The target is a bacterial helix-turn-helix transcriptional regulator.

Target sequence: MKNNLQYIRKESRISQKKFADKIGISRPYLSRIENGKVNPSLEIAHKISLETGKTINEIFFDFAVNHSKL

Starting nanobody, numbered sequentially along the chain: QVQLQESGGGLVQPGGSLRLSCAASGFDFHRYTMNWVRQAPGEGREWVSSIGTTSEITYYADSVKGRFTIARDNVKNTLYLLMDSLKSDDTAVYYCARSNIFFGGDISYFTSWGQGTQVTVSS

Computed backbone of the complex, before any changes:
């Protein structure tokens, strides 16, 4: 399902490879998460939250009307 | 314009306490991670603590764990650093910084910086 992860990562100027390495997942898996093609496990979602400083709700469920204002 | 203004620094004895504040304006404060970084004379900048978009997500450098507490007030747009049990090694200019993301406390990702407030721990 659609989420805010790609927006958050790109706004911070972090490559998919660097971000995936930090989380401990493959770059292709991160790409699928970002494009909404797969939902991460709760464990991976939690690691993403800790590595971004944003809540799981903000990353995966909180779709603001204007996405550019995140 | 993004503005960050630190205050609350000063001269304190070892074992003492201080509270630093950082007043934020010009951006939607509650949507950003906020950070404290310090720089001792003649040294590079050292990440100290970070707080996520909510107060429940906090991070500390090992050198300050158990002594420093980071907090934020998203109504007043203010970041805080409560410093207890201060030591001479804590002497530095303390900077407030904004980031979109925490990412391991890597200060290269911090996007906006305040002017700094001096903390001096001396007997």
């Amino acid at each position: 399902m659609k989420n805010n992860l790609q927006y958050i990562r790109k706004e911070s100027r972090i490559s998919q490879k660097k971000f995936a390495d930090k989380i401990g997942i493959s770059r292709p898996y991160l790409s699928r998460i970002e494009n909404g093609k797969v939902n991460p496990s709760l464990e991976i979602a939690h690691k993403i939250s800790l590595e971004t400083g944003k809540t799981i709700n903000e990353i995966f469920f909180d779709f603001a009307v204007n996405h550019s204002k995140l | 314009q993004v503005q960050l203004q630190e205050s609350g620094g000063g001269l304190v004895q070892p074992g003492g306490s201080l509270r630093l504040s950082c007043a934020a304006s010009g951006f939607d404060f509650h949507r950003y991670t906020m950070n404290w970084v310090r720089q001792a004379p003649g040294e590079g900048r050292e990440w100290v603590s970070s707080i996520g978009t909510t107060s429940e997500i906090t991070y500390y450098a090992d050198s300050v764990k158990g002594r420093f507490t980071i907090a934020r007030d998203n109504v007043k747009n203010t970041l805080y650093l409560l410093m207890d049990s201060l030591k001479s090694d804590d002497t530095a200019v303390y900077y407030c910084a904004r980031s979109n993301i925490f990412f391991g406390g890597d200060i290269s990702y911090f996007t906006s910086w305040g002017q700094g407030t001096q903390v001096t721990v001396s007997s």

Every effect reported here comes from a computed assessment of a predicted complex, so neither the structures nor the outcomes are measured.

## Trial 1: F103L

Problem: What happens when the binder's CDR3 mutation F103L trades an aromatic ring for a smaller aliphatic side chain?

Solution: Predicted affinity falls. F103 lies against target I14, K18, F19 and K22, and its backbone hydrogen bonds to that of target E51. Leucine keeps all but the K18 contact, which binder Y109 picks up. The broad ring probably covers this patch of hydrophobic residues and lysine stems better.

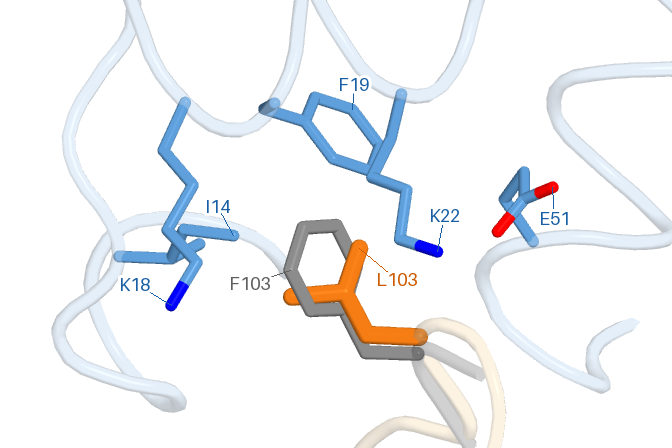
F103L, with the old side chain in gray, the new one in orange, and target I14, K18, F19, K22 and E51 in blue. Here and below, any dashes link polar atoms that lie close in one sampled model; the text counts only contacts that most of the models share.

## Trial 2: F102R

Problem: F102R puts a positive charge in place of the neighboring CDR3 ring. How does the design fare?

Solution: It is a poorer predicted binder than the parent sequence. Both residues make the same backbone-to-backbone hydrogen bond with target T52, so the contacts do not explain the drop.

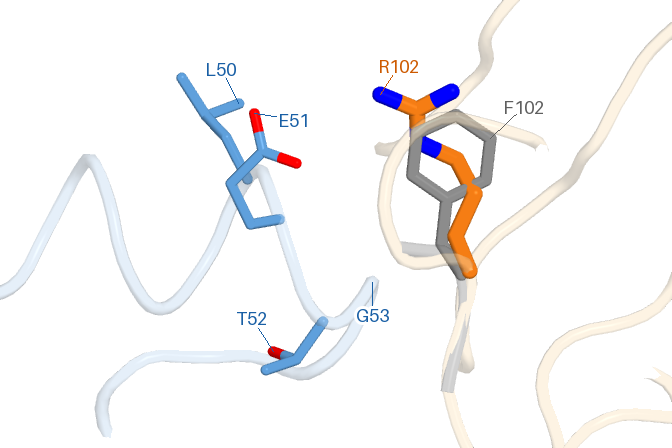
F102R beside target L50, E51, T52 and G53.

## Trial 3: I57D

Problem: What is the effect of I57D, which makes a hydrophobic CDR2 residue acidic?

Solution: Predicted affinity drops. I57 rests on target G53, K54 and T55, whereas the aspartate variant cannot be placed reliably. A carboxylate is costly to remove from water and may suit this spot poorly, though there is no dependable structure to confirm it.

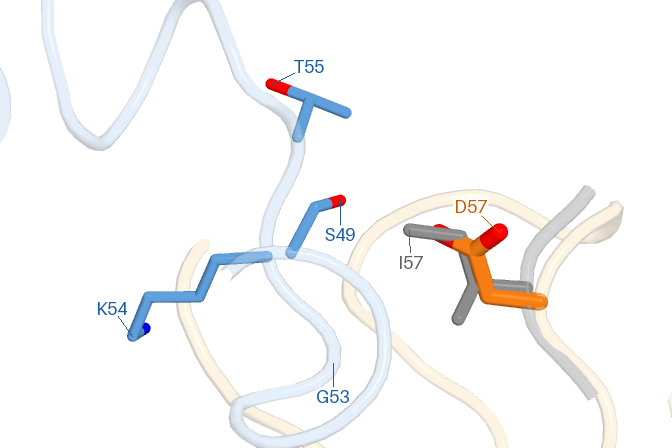
I57D with target S49, G53, K54 and T55.

## Trial 4: R31T

Problem: In CDR1, R31T replaces a long, charged side chain with a short, neutral one. Does it matter?

Solution: Predicted affinity stays about level, and the parent sequence is kept. The hydrogen bond to target K54 comes from this position's backbone, so threonine makes it too. Binder N100 stops packing against target E11, at no evident cost.

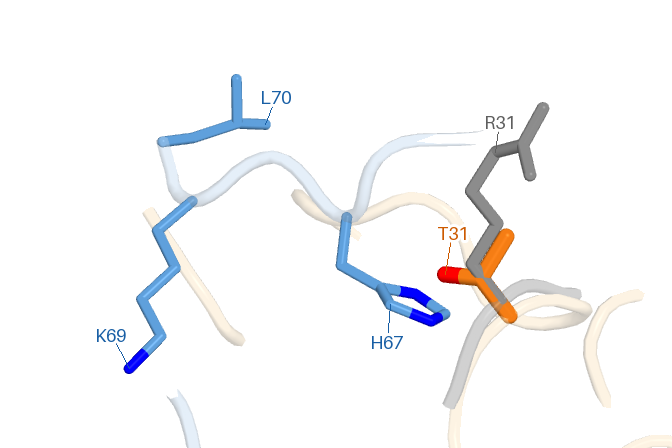
R31T near target H67, K69 and L70.

## Trial 5: R31Y

Problem: How does an aromatic residue at the same position, R31Y, compare?

Solution: The variant is about as good a predicted binder as the parent sequence, so R31 stays. Tyrosine preserves the backbone bond to target K54 and adds contact with target K69, while binder N100 again loses its packing on target E11. The backbone seems to matter more here than the side chain.

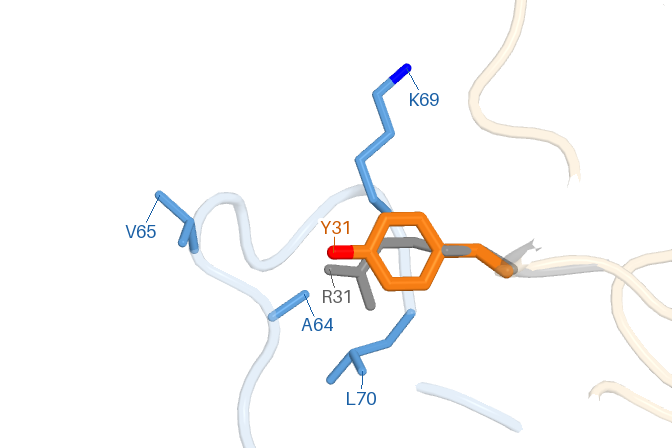
R31Y with target A64, V65, K69 and L70.

## Trial 6: T53R

Problem: T53R brings a long, basic side chain into CDR2. Which way does predicted affinity move?

Solution: It falls. T53 packs against and hydrogen bonds to target E58, and its backbone pairs with that of target G53. Arginine forms salt bridges with target E58 and D62, but the G53 bond disappears, as does the bond from binder R31 to target K54. The new charge pairs apparently cannot make up for those backbone bonds.

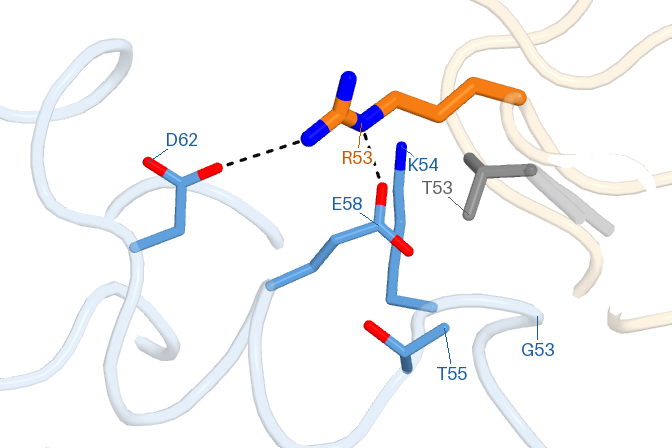
T53R among target G53, K54, T55, E58 and D62.

## Trial 7: G104A

Problem: What follows from adding a methyl group to CDR3 with G104A?

Solution: The result is a poorer predicted binder. Glycine and alanine both only graze target K22 and E51, and binder Y59 gains a hydrogen bond to the backbone of target G53. These contacts leave the decline unexplained, but the loop may need glycine's conformational freedom.

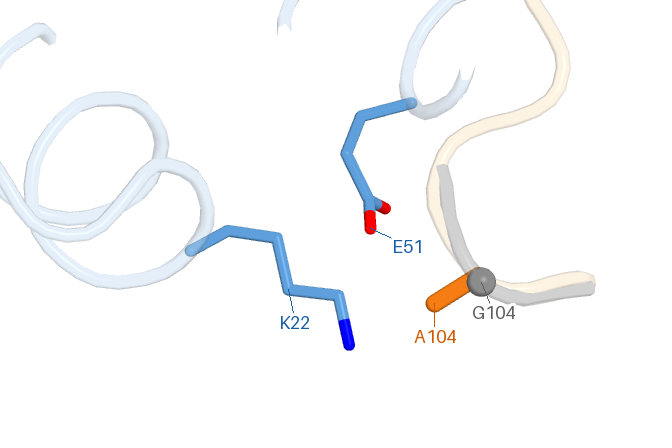
G104A next to target K22 and E51.

## Trial 8: T53N

Problem: T53N exchanges one small polar CDR2 residue for another. What is the outcome?

Solution: Predicted affinity declines. Asparagine keeps both interactions with target E58 and hydrogen bonds to target K54, while binder Y59 gains a bond to the backbone of target G53. Yet position 53 loses its own backbone pairing with G53, as it does with arginine, which suggests that this pairing matters.

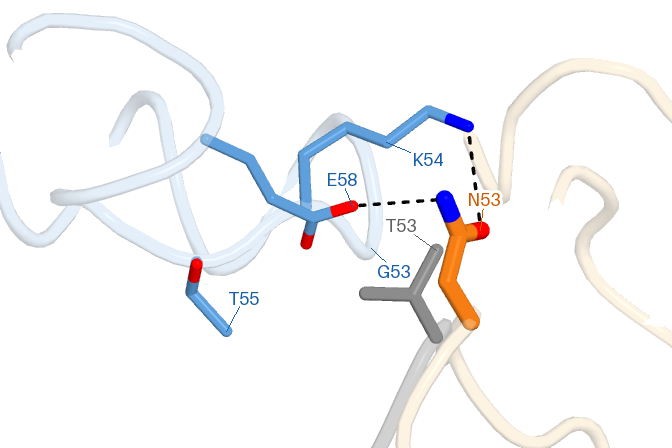
T53N with target G53, K54, T55 and E58.

## Trial 9: T53Y

Problem: How does the same site respond to an aromatic ring, T53Y?

Solution: This is a far poorer predicted binder. Threonine bonds to target G53 and E58, but no trustworthy arrangement emerges with tyrosine, so its contacts are unknown. The ring may be too bulky for a place where the two backbones meet.

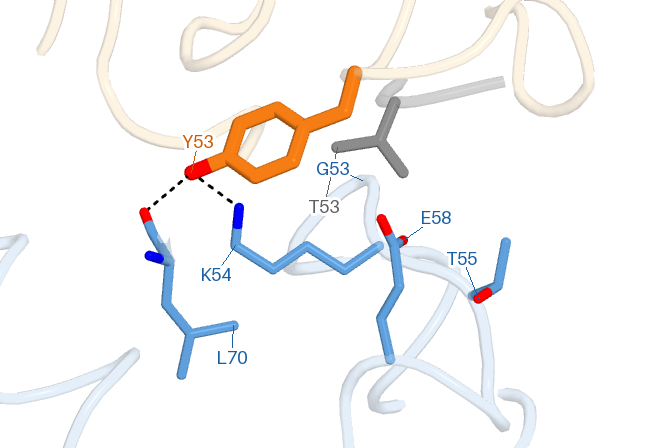
T53Y alongside target G53, K54, T55, E58 and L70.

## Trial 10: F102Q

Problem: What does a neutral, polar side chain do in CDR3 with F102Q?

Solution: It lowers predicted affinity. The backbone bond with target T52 survives and glutamine adds packing on target G53, so no lost contact accounts for the result. Since arginine also does worse, the phenylalanine ring may help shape the loop.

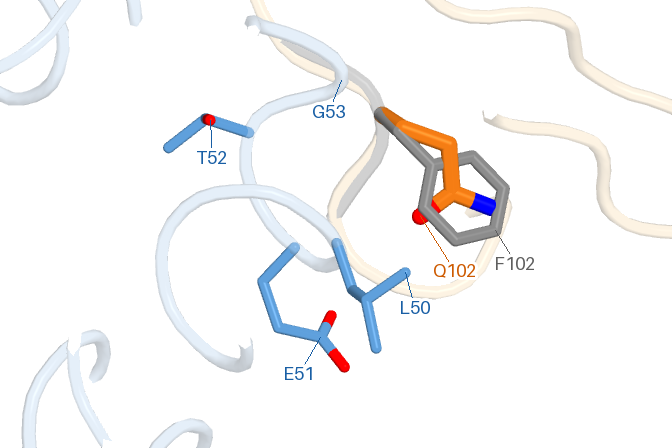
F102Q near target L50, E51, T52 and G53.

## Trial 11: G52S

Problem: G52S adds a small hydroxyl-bearing side chain to CDR2. How does it compare with the parent sequence?

Solution: It is the poorer predicted binder. Glycine hardly meets target G53, whereas serine sits against it, and binder I57 shifts its packing from target G53 to L50. Even a small side chain may disturb how this loop settles.

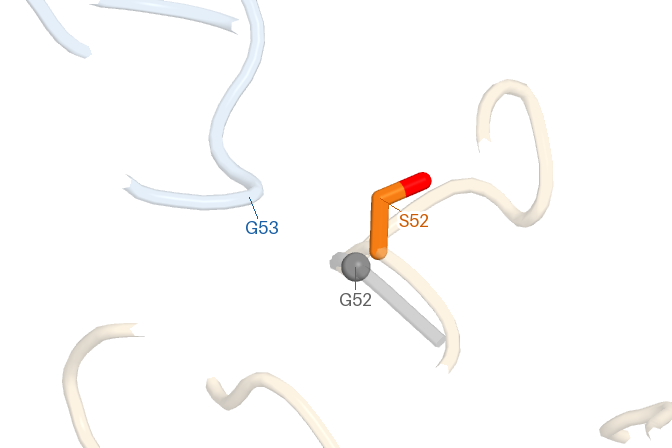
G52S beside target G53.

## Trial 12: G104E

Problem: What comes of placing a negative charge in CDR3 with G104E?

Solution: Predicted affinity goes down. Where glycine makes only glancing contact, glutamate packs against target K22 and forms a salt bridge with it. However, binder F103 loses its backbone bond with target E51, consistent with a side chain at 104 distorting the loop.

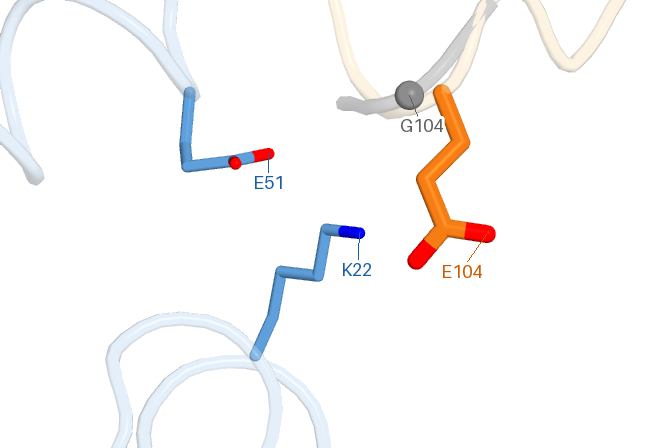
G104E with target K22 and E51.

## Trial 13: N100D

Problem: N100D turns a CDR3 amide into an acid of similar shape. Does the prediction change?

Solution: Yes, predicted affinity falls. N100 packs against target E11 and hydrogen bonds to its backbone. Aspartate loses both interactions, keeping only its own backbone bond to target K54. Likely reasons are that its side chain cannot donate a hydrogen bond and that its charge repels E11.

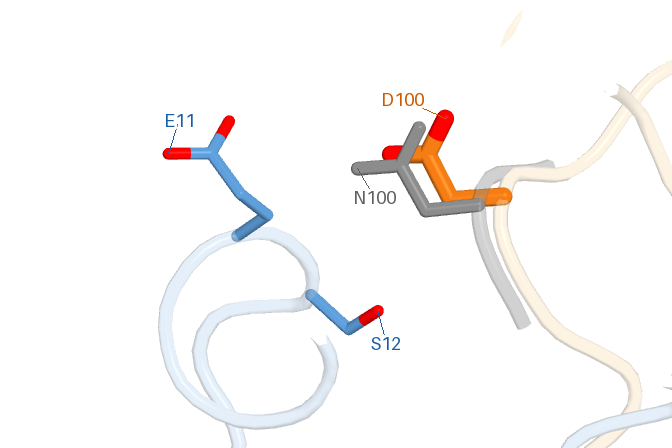
N100D next to target E11 and S12.

## Trial 14: G104K

Problem: How does a positive charge in CDR3, G104K, perform?

Solution: The mutation gives a poorer predicted binder. Lysine only brushes target E51 and loses glycine's faint contact with target K22, while the hydrogen bond from binder N100 moves from the backbone of target E11 to its side chain. With small, acidic and basic replacements all doing worse, the loss of glycine itself is the likeliest cause.

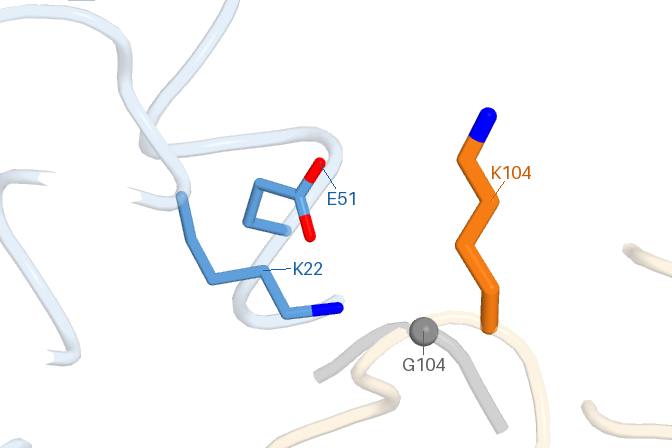
G104K near target K22 and E51.

## Trial 15: F103I

Problem: F103I puts a beta-branched hydrophobic residue in CDR3. What is the result?

Solution: Predicted affinity is lower. Isoleucine still touches target I14 and F19, but loses phenylalanine's packing on target K18 and K22 and the backbone bond with target E51. Binder I101 also loses contact with target I14. Binder D106 and Y109 engage K18 through a salt bridge and packing, respectively, but as with leucine, neighbors do not seem able to replace the ring.

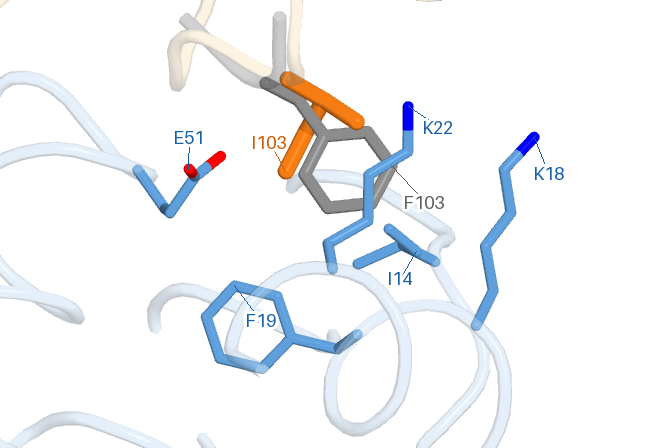
F103I among target I14, K18, F19, K22 and E51.

## Trial 16: I101V

Problem: What happens when I101V shortens a CDR3 side chain by one carbon?

Solution: Predicted affinity rises, and this variant becomes the parent sequence. Isoleucine contacts target S12, I14, F19 and T52, while valine reaches only S12 and T52. Next door, binder N100 trades its bond to the backbone of target E11 for hydrogen bonds to target S12, K54 and the backbone of I8. The smaller residue may let the loop seat more comfortably.

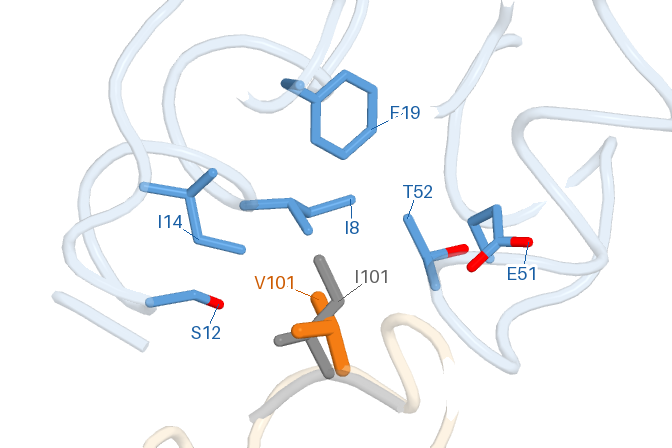
I101V with target I8, S12, I14, F19, E51 and T52.

## Trial 17: T33V

Problem: With V101 in place, T33V swaps a hydroxyl for a methyl group in CDR1. How does the design fare?

Solution: It is a better predicted binder, and the parent sequence now carries both mutations. Threonine hydrogen bonds to the backbone of target T52, whereas valine rests against target G53. Binder N100 regains its bond to the target E11 backbone and gives up those to target I8 and S12, and binder T53 loses packing on target K54. Nonpolar contact may suit this site better than a hydroxyl that must shed water to bond.

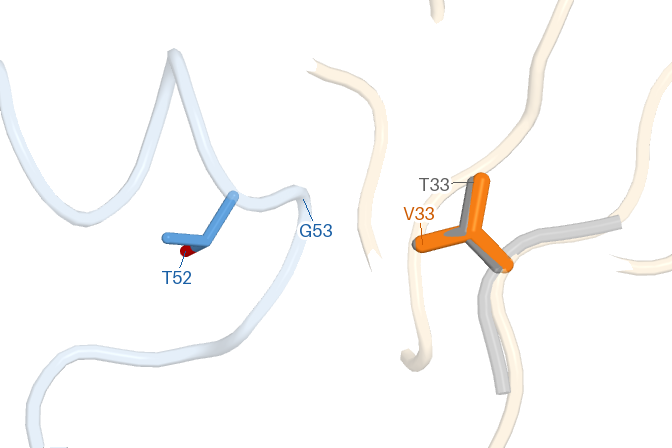
T33V beside target T52 and G53.

## Trial 18: Y59K

Problem: On this parent sequence, what is the effect of Y59K, which replaces a CDR2 ring with a flexible, charged chain?

Solution: Predicted affinity falls, so Y59 stays. Both residues hydrogen bond to the backbone of target L50, but only tyrosine also packs against that leucine. Binder I57 gains contact with L50, apparently without making up for the ring.

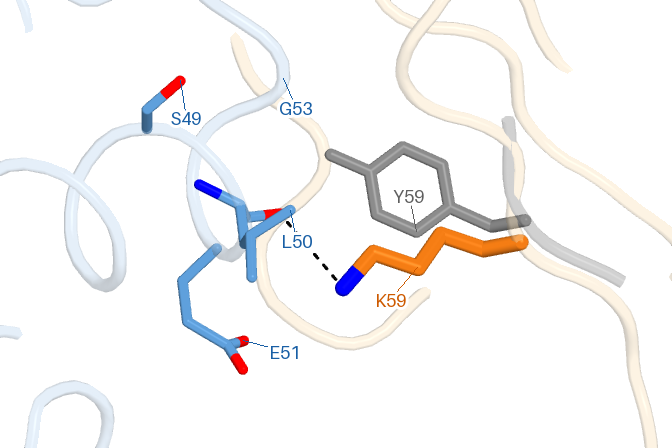
Y59K with target S49, L50, E51 and G53.

## What the target wants

The best design overall combines I101V and T33V. It is a far better predicted binder than the start, and its interface is modelled with moderate confidence.

Final sequence: QVQLQESGGGLVQPGGSLRLSCAASGFDFHRYVMNWVRQAPGEGREWVSSIGTTSEITYYADSVKGRFTIARDNVKNTLYLLMDSLKSDDTAVYYCARSNVFFGGDISYFTSWGQGTQVTVSS

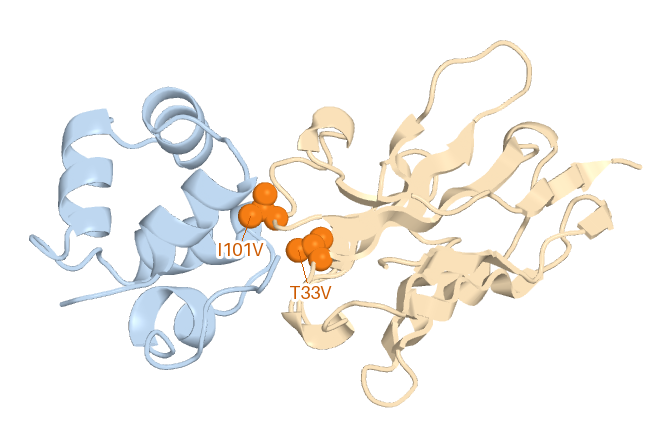
The whole final complex, with the target in pale blue, the binder in pale orange, and the changed side chains V33 and V101 as orange spheres.

The predictions favor a binder that follows the target backbone from L50 to G53. Binder Y59, F103, F102 and T53 hydrogen bond to target L50, E51, T52 and G53, respectively. Aromatic rings are preferred at binder 59, against target L50, and at 103, over target I14, K18, F19 and K22, where binder Y109 also contacts I14 and K18. Phenylalanine is preferred at 102 too, for reasons the contacts do not reveal.

Elsewhere on the binder, the predictions favor compact residues: valine at 33 and 101, isoleucine at 57, threonine at 53 facing target E58, and a neutral amide at 100 facing target E11. Position 31 bonds through its backbone and tolerates both replacements tried.

The predictions argue against adding side chains at binder G52 and G104, enlarging T53, or placing aspartate at 57 or 100. They also disfavor gaining a salt bridge at the expense of a backbone hydrogen bond, since every variant here that makes this trade is a poorer predicted binder.